Changing a nanobody against a DUF1330 protein

The target is a DUF1330 domain-containing protein from Chloroflexota.

Target sequence: MEIFSLLFRHELDYTMSKYHYPKGDKGLSTYMIGEVNVNEPEKYKNYITEVPKISAKFGAKYLVRGGDITIHEGSWKPRRVVVIEFPNRKAAMDFYNGSEYAPWKKIRGKYTDSKIIFVDGV

Starting nanobody, numbered sequentially along the chain: QVQLQESGGGLVQAGGSLRLSCATSTHISRFAFMAWFRQAPGKEREFVAVLIVDYGVSDYANSVKNRFTISRDNAKNTVYLQMNSLKPEDTAVYYCAALSQWGDPHSPETYDNWGQGTQVTVSS

All structures and binding effects described here are computed predictions, not laboratory measurements.

The binder's Asp54, in CDR2, forms salt bridges with the target's Arg65 and Arg80. Would D54R be expected to raise or lower binding? Lower it, most likely, so the starting design remains the reference. The variant cannot be placed reliably on the target, probably because a positive charge now faces two others.

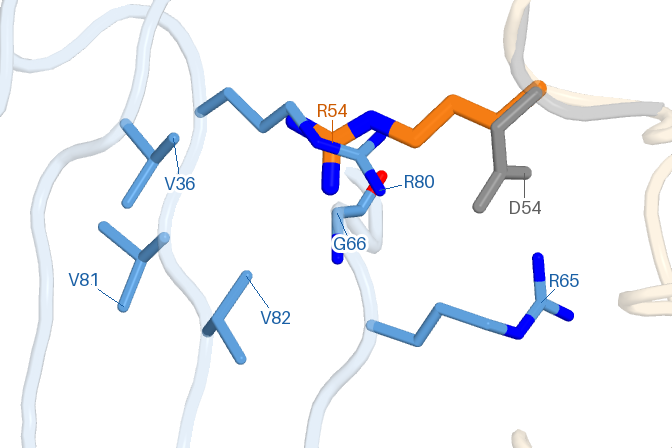
D54R, overlaid on the earlier pose near target Arg65 and Arg80, with the old side chain gray, the new one orange and target residues blue. Each close-up shows one of several predicted models, with close polar atoms joined by dashes; the text goes by what most predictions agree on, which may be fewer bonds.

The binder's Tyr55 rests against target Val38, Ile48 and Arg80 and hydrogen-bonds to Arg80. Its Ser58 backbone bonds to target Lys45, while its His106 touches Thr49 and bonds to Lys53. What happens to predicted affinity with Y55F/S58V/H106L? It falls sharply, and no dependable pose emerges. Losing polar side chains may be responsible, but this step cannot separate the three changes.

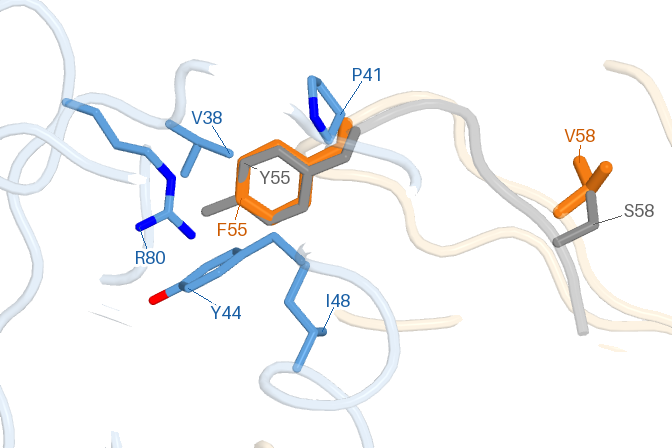
Y55F and S58V, with target Val38, Ile48 and Arg80.

In CDR3, the binder's Asp104 makes a salt bridge with target Lys53. Does D104N do anything to modelled binding? Yes, it weakens it, leaving the pose uncertain. Asparagine is about the same size as aspartate, so the missing charge is the likely cause.

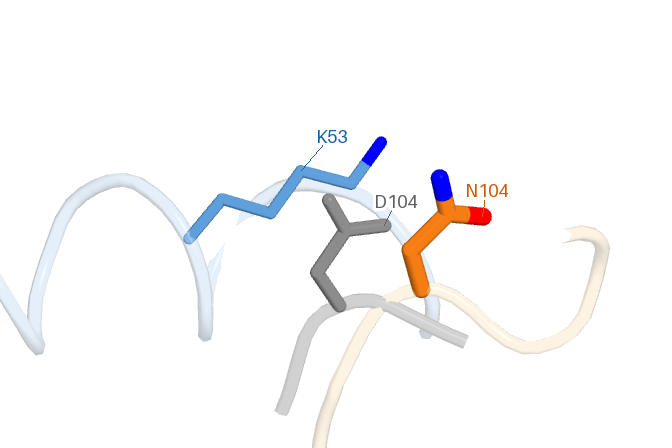
D104N beside target Lys53.

The binder's Phe33, in CDR1, leans on target Ile48, and its Trp102, in CDR3, lies against Ile48, Tyr62 and Arg65. Should F33Y/W102Y raise or lower predicted binding? Neither; it stays about level, and the reference stands. Tyr33 only grazes Ile48 and Pro52, while Tyr102 meets Pro52, Tyr62 and Arg65. Both sites seem to tolerate another aromatic ring, though opposing effects could be cancelling.

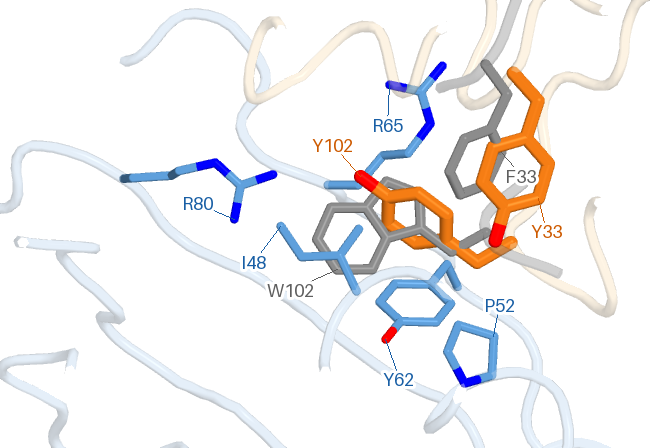
F33Y and W102Y, with target Ile48, Pro52, Tyr62 and Arg65.

Back at the binder's Asp54, paired with target Arg65 and Arg80, how does computed affinity respond to D54N? It drops steeply, with no trustworthy pose. Since both a neutral and a positive replacement fare poorly, the arginine pair appears to need a negative partner.

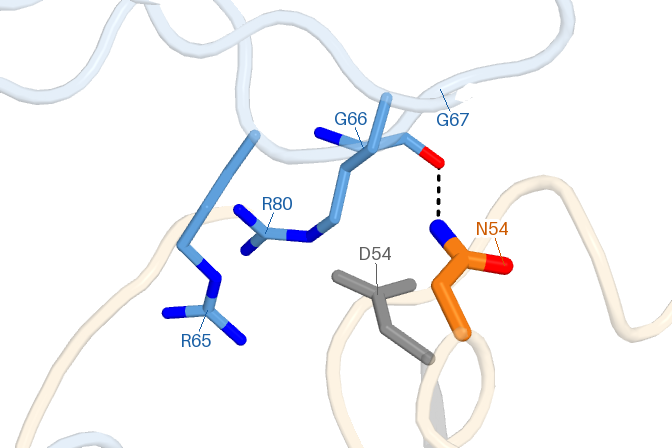
D54N near target Arg65 and Arg80.

The binder's Trp102 spans target Ile48, Tyr62 and Arg65. Does W102P alter predicted binding? Yes, it strengthens it, and this variant becomes the reference. Pro102 sits against Pro52, Tyr62 and Arg65, and the binder's Ser29 gains a backbone hydrogen bond to Arg65. Tyrosine reached the same three residues, so the benefit may come from proline restricting the loop's shape.

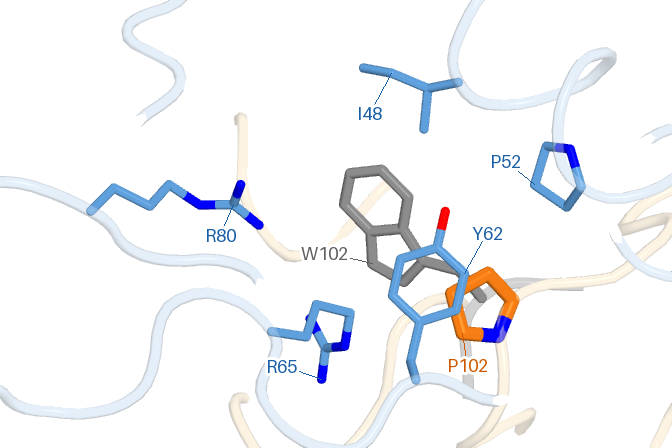
W102P, with target Ile48, Pro52, Tyr62 and Arg65.

The binder's Asp104 still pairs with target Lys53. Would D104K be expected to help or hurt binding? Hurt it badly, most likely. The model finds no convincing pose, consistent with repulsion between two lysines replacing a salt bridge.

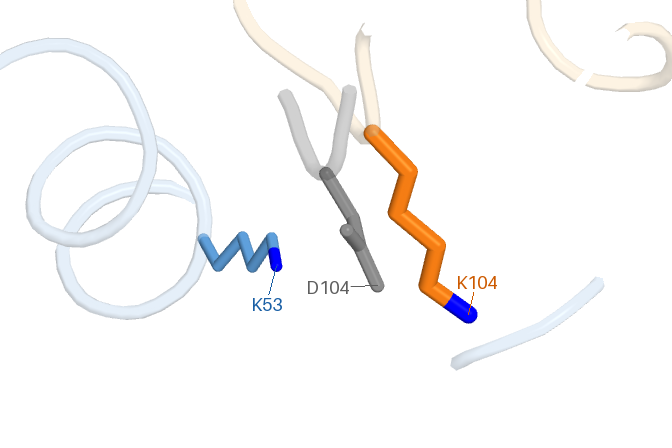
D104K beside target Lys53.

The binder's Phe31 backbone bonds to target Arg65, its Tyr55 contacts Val38 and Ile48 and bonds to Arg80, and its Gly103 brushes Pro52. What becomes of predicted affinity with F31Y/Y55R/G103N? It falls a long way, and the pose is unresolved. An arginine facing hydrophobic residues and Arg80 is a plausible culprit, though it is not tested alone.

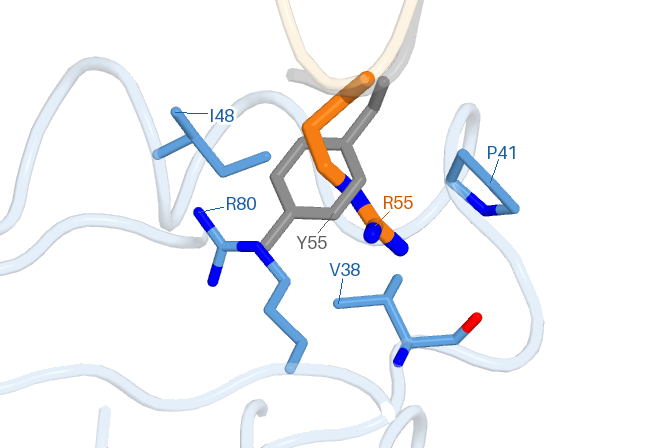
Y55R, overlaid on the earlier pose near target Val38, Ile48 and Arg80.

The binder's Ala32 touches target Arg65, and its Ile52 nestles against Lys45, Ile48 and Thr49 on a target helix. Does A32E/I52Q matter to modelled binding? Yes, it weakens it greatly, and no reliable pose remains. Glutamate might seem suited to Arg65, but it may be too large here, or polar glutamine may be a poor match for the helix's nonpolar surface.

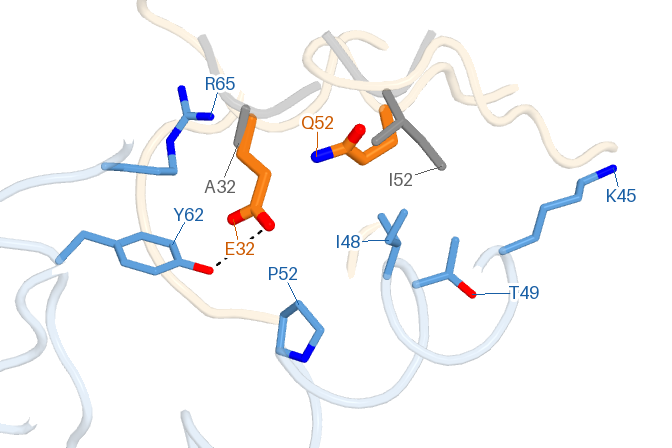
A32E and I52Q, with target Lys45, Ile48, Thr49 and Arg65.

The binder's Val57 contacts target Pro41 and Glu42, its Asp104 pairs with Lys53, and its Pro105 rests on Thr49. Would V57A/D104H/P105G raise or lower predicted binding? Lower it considerably, with the binder's placement unclear. Removing the charge at 104 echoes earlier losses, although reduced packing and a floppier loop could also contribute.

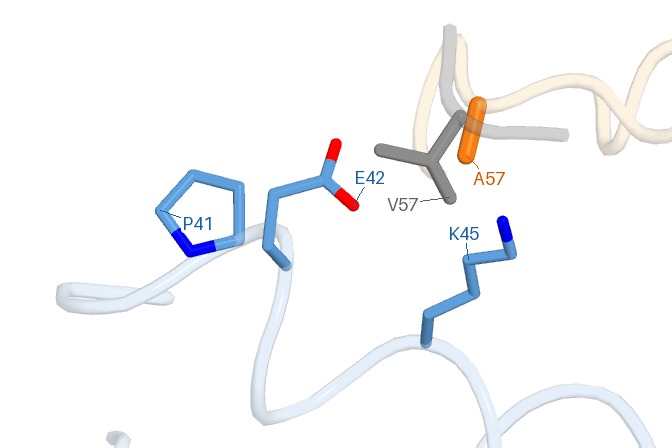
V57A, with target Pro41, Glu42 and Lys45.

The binder's Pro102 lies against target Pro52, Tyr62 and Arg65. Where does computed affinity go with P102L? Steeply down. Leucine touches the same three residues, but the binder's Ile52 loses target Thr49 and its Gln101 loses Tyr62. This suggests that position 102 matters through how it positions the rest of the binder.

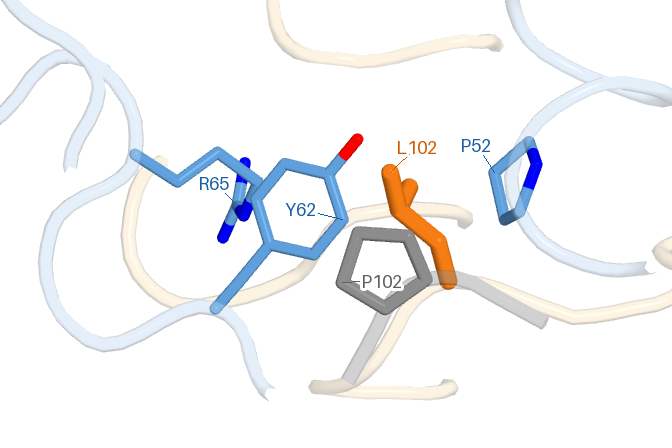
P102L, with target Pro52, Tyr62 and Arg65.

In CDR3, the binder's Ser100 and Gly103 make only glancing contact with target Arg65 and Pro52, respectively. Does S100A/G103L affect predicted binding? Yes, it strengthens it, and both changes enter the reference. Ala100 still just skims Arg65, Leu103 reaches target Met16, and the binder's Pro102 lets go of Pro52. The new hydrophobic contact may help, but neither change can be credited alone.

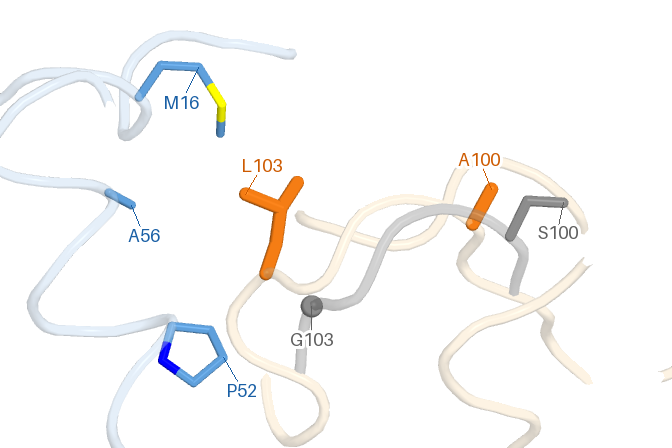
S100A and G103L, with target Met16, Pro52 and Ala56.

The binder's Tyr55 touches target Val38 and Ile48 and hydrogen-bonds to Arg80. Would Y55F alone be expected to raise or lower binding? Lower it, and by a lot. Phenylalanine packs against Val38, Tyr44, Ile48 and Arg80 but lacks the hydroxyl for that bond. The binder's Ser29, Arg30 and Phe31 also lose their backbone bonds to target Arg65, so the hydroxyl may help hold an arrangement that CDR1 depends on.

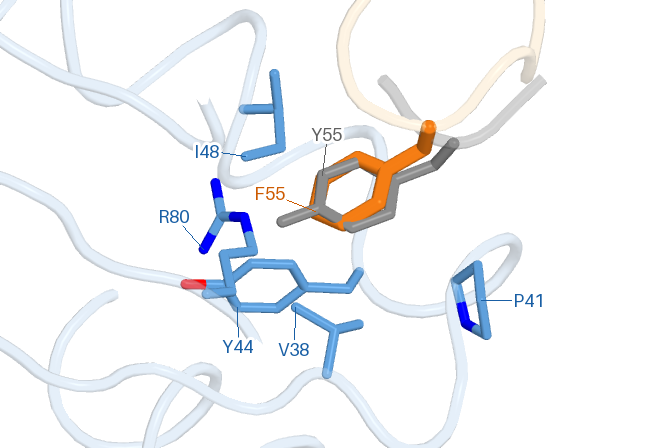
Y55F, with target Val38, Tyr44, Ile48 and Arg80.

Along the target helix, the binder's Phe33 meets Ile48, its Ile52 meets Lys45, Ile48 and Thr49, and its Pro105 meets Thr49. What happens to modelled affinity with F33M/I52L/P105I? It falls heavily, without a credible pose. All three replacements are hydrophobic, which hints that shape matters too, though the individual effects are unknown.

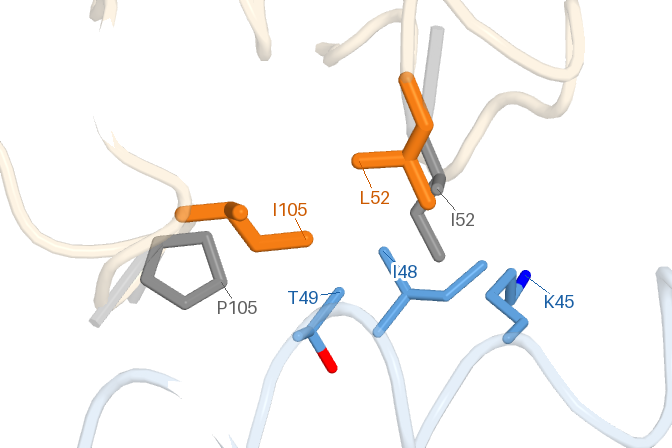
I52L and P105I, with target Lys45, Ile48 and Thr49.

The binder's Phe33 and Ile52 keep those helix contacts, while its Glu109 has no lasting contact with the target. Does F33Y/I52W/E109F change predicted binding? Yes, it weakens it severely, and the pose is again uncertain. Tyr33 appeared in a neutral step earlier, so suspicion falls more on crowding by Trp52, without clearing Phe109.

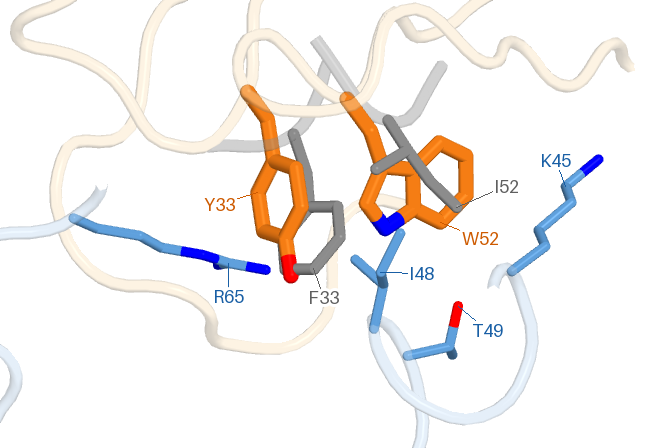
F33Y and I52W, with target Lys45, Ile48, Thr49 and Arg65.

The binder's Val57 touches target Pro41 and Glu42, its Leu103 touches Met16, and its Glu109 has no steady partner. Should V57L/L103N/E109D raise or lower predicted binding? Raise it, and all three changes are kept. Leu57 extends to target Lys45, Asn103 lightly brushes Pro52, Lys53 and Ala56, and Asp109 still has no steady contact.

Elsewhere, the binder's Phe33 gains Thr49, Asp54 packs against Arg65, Pro102 trades Arg65 for Pro52, and His106 loses its bond to Lys53. Fuller coverage of the helix may explain the gain, but no single change is isolated.

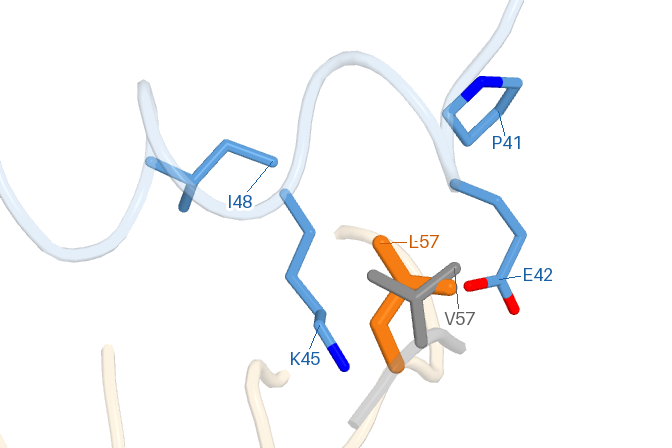
V57L, with target Pro41, Glu42, Lys45 and Ile48.

This last reference is the best design overall, with a confidently modelled interface and far better predicted binding than the start. It carries V57L/S100A/W102P/G103N/E109D.

Final sequence: QVQLQESGGGLVQAGGSLRLSCATSTHISRFAFMAWFRQAPGKEREFVAVLIVDYGLSDYANSVKNRFTISRDNAKNTVYLQMNSLKPEDTAVYYCAALAQPNDPHSPDTYDNWGQGTQVTVSS

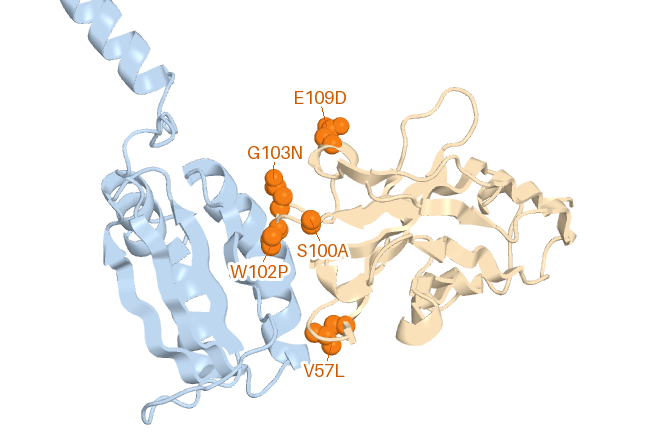
The final complex, with the target pale blue, the binder pale orange and side chains that differ from the start as orange spheres.

The predictions favor a binder that combines matched charges with well-fitted packing. On the target's strands, Arg65 and Arg80 want a negative side chain at binder position 54, with CDR1 backbone bonds to Arg65 alongside. Tyrosine is favored over phenylalanine at 55, against target Val38 and Ile48, as is aspartate at 104 beside target Lys53, although the final model retains neither the Tyr55 hydrogen bond nor the Asp104 salt bridge. Proline is the preferred residue tried at 102, where it and Gln101 meet target Tyr62.

The target helix from Pro41 to Thr49 is covered largely by the binder's Phe33, Ile52, Leu57 and Pro105, though the evidence for these comes from combined changes. The predictions argue against neutralizing or reversing the charge at 54 or 104, removing the hydroxyl at 55, placing leucine at 102 and, more tentatively, replacing Ile52.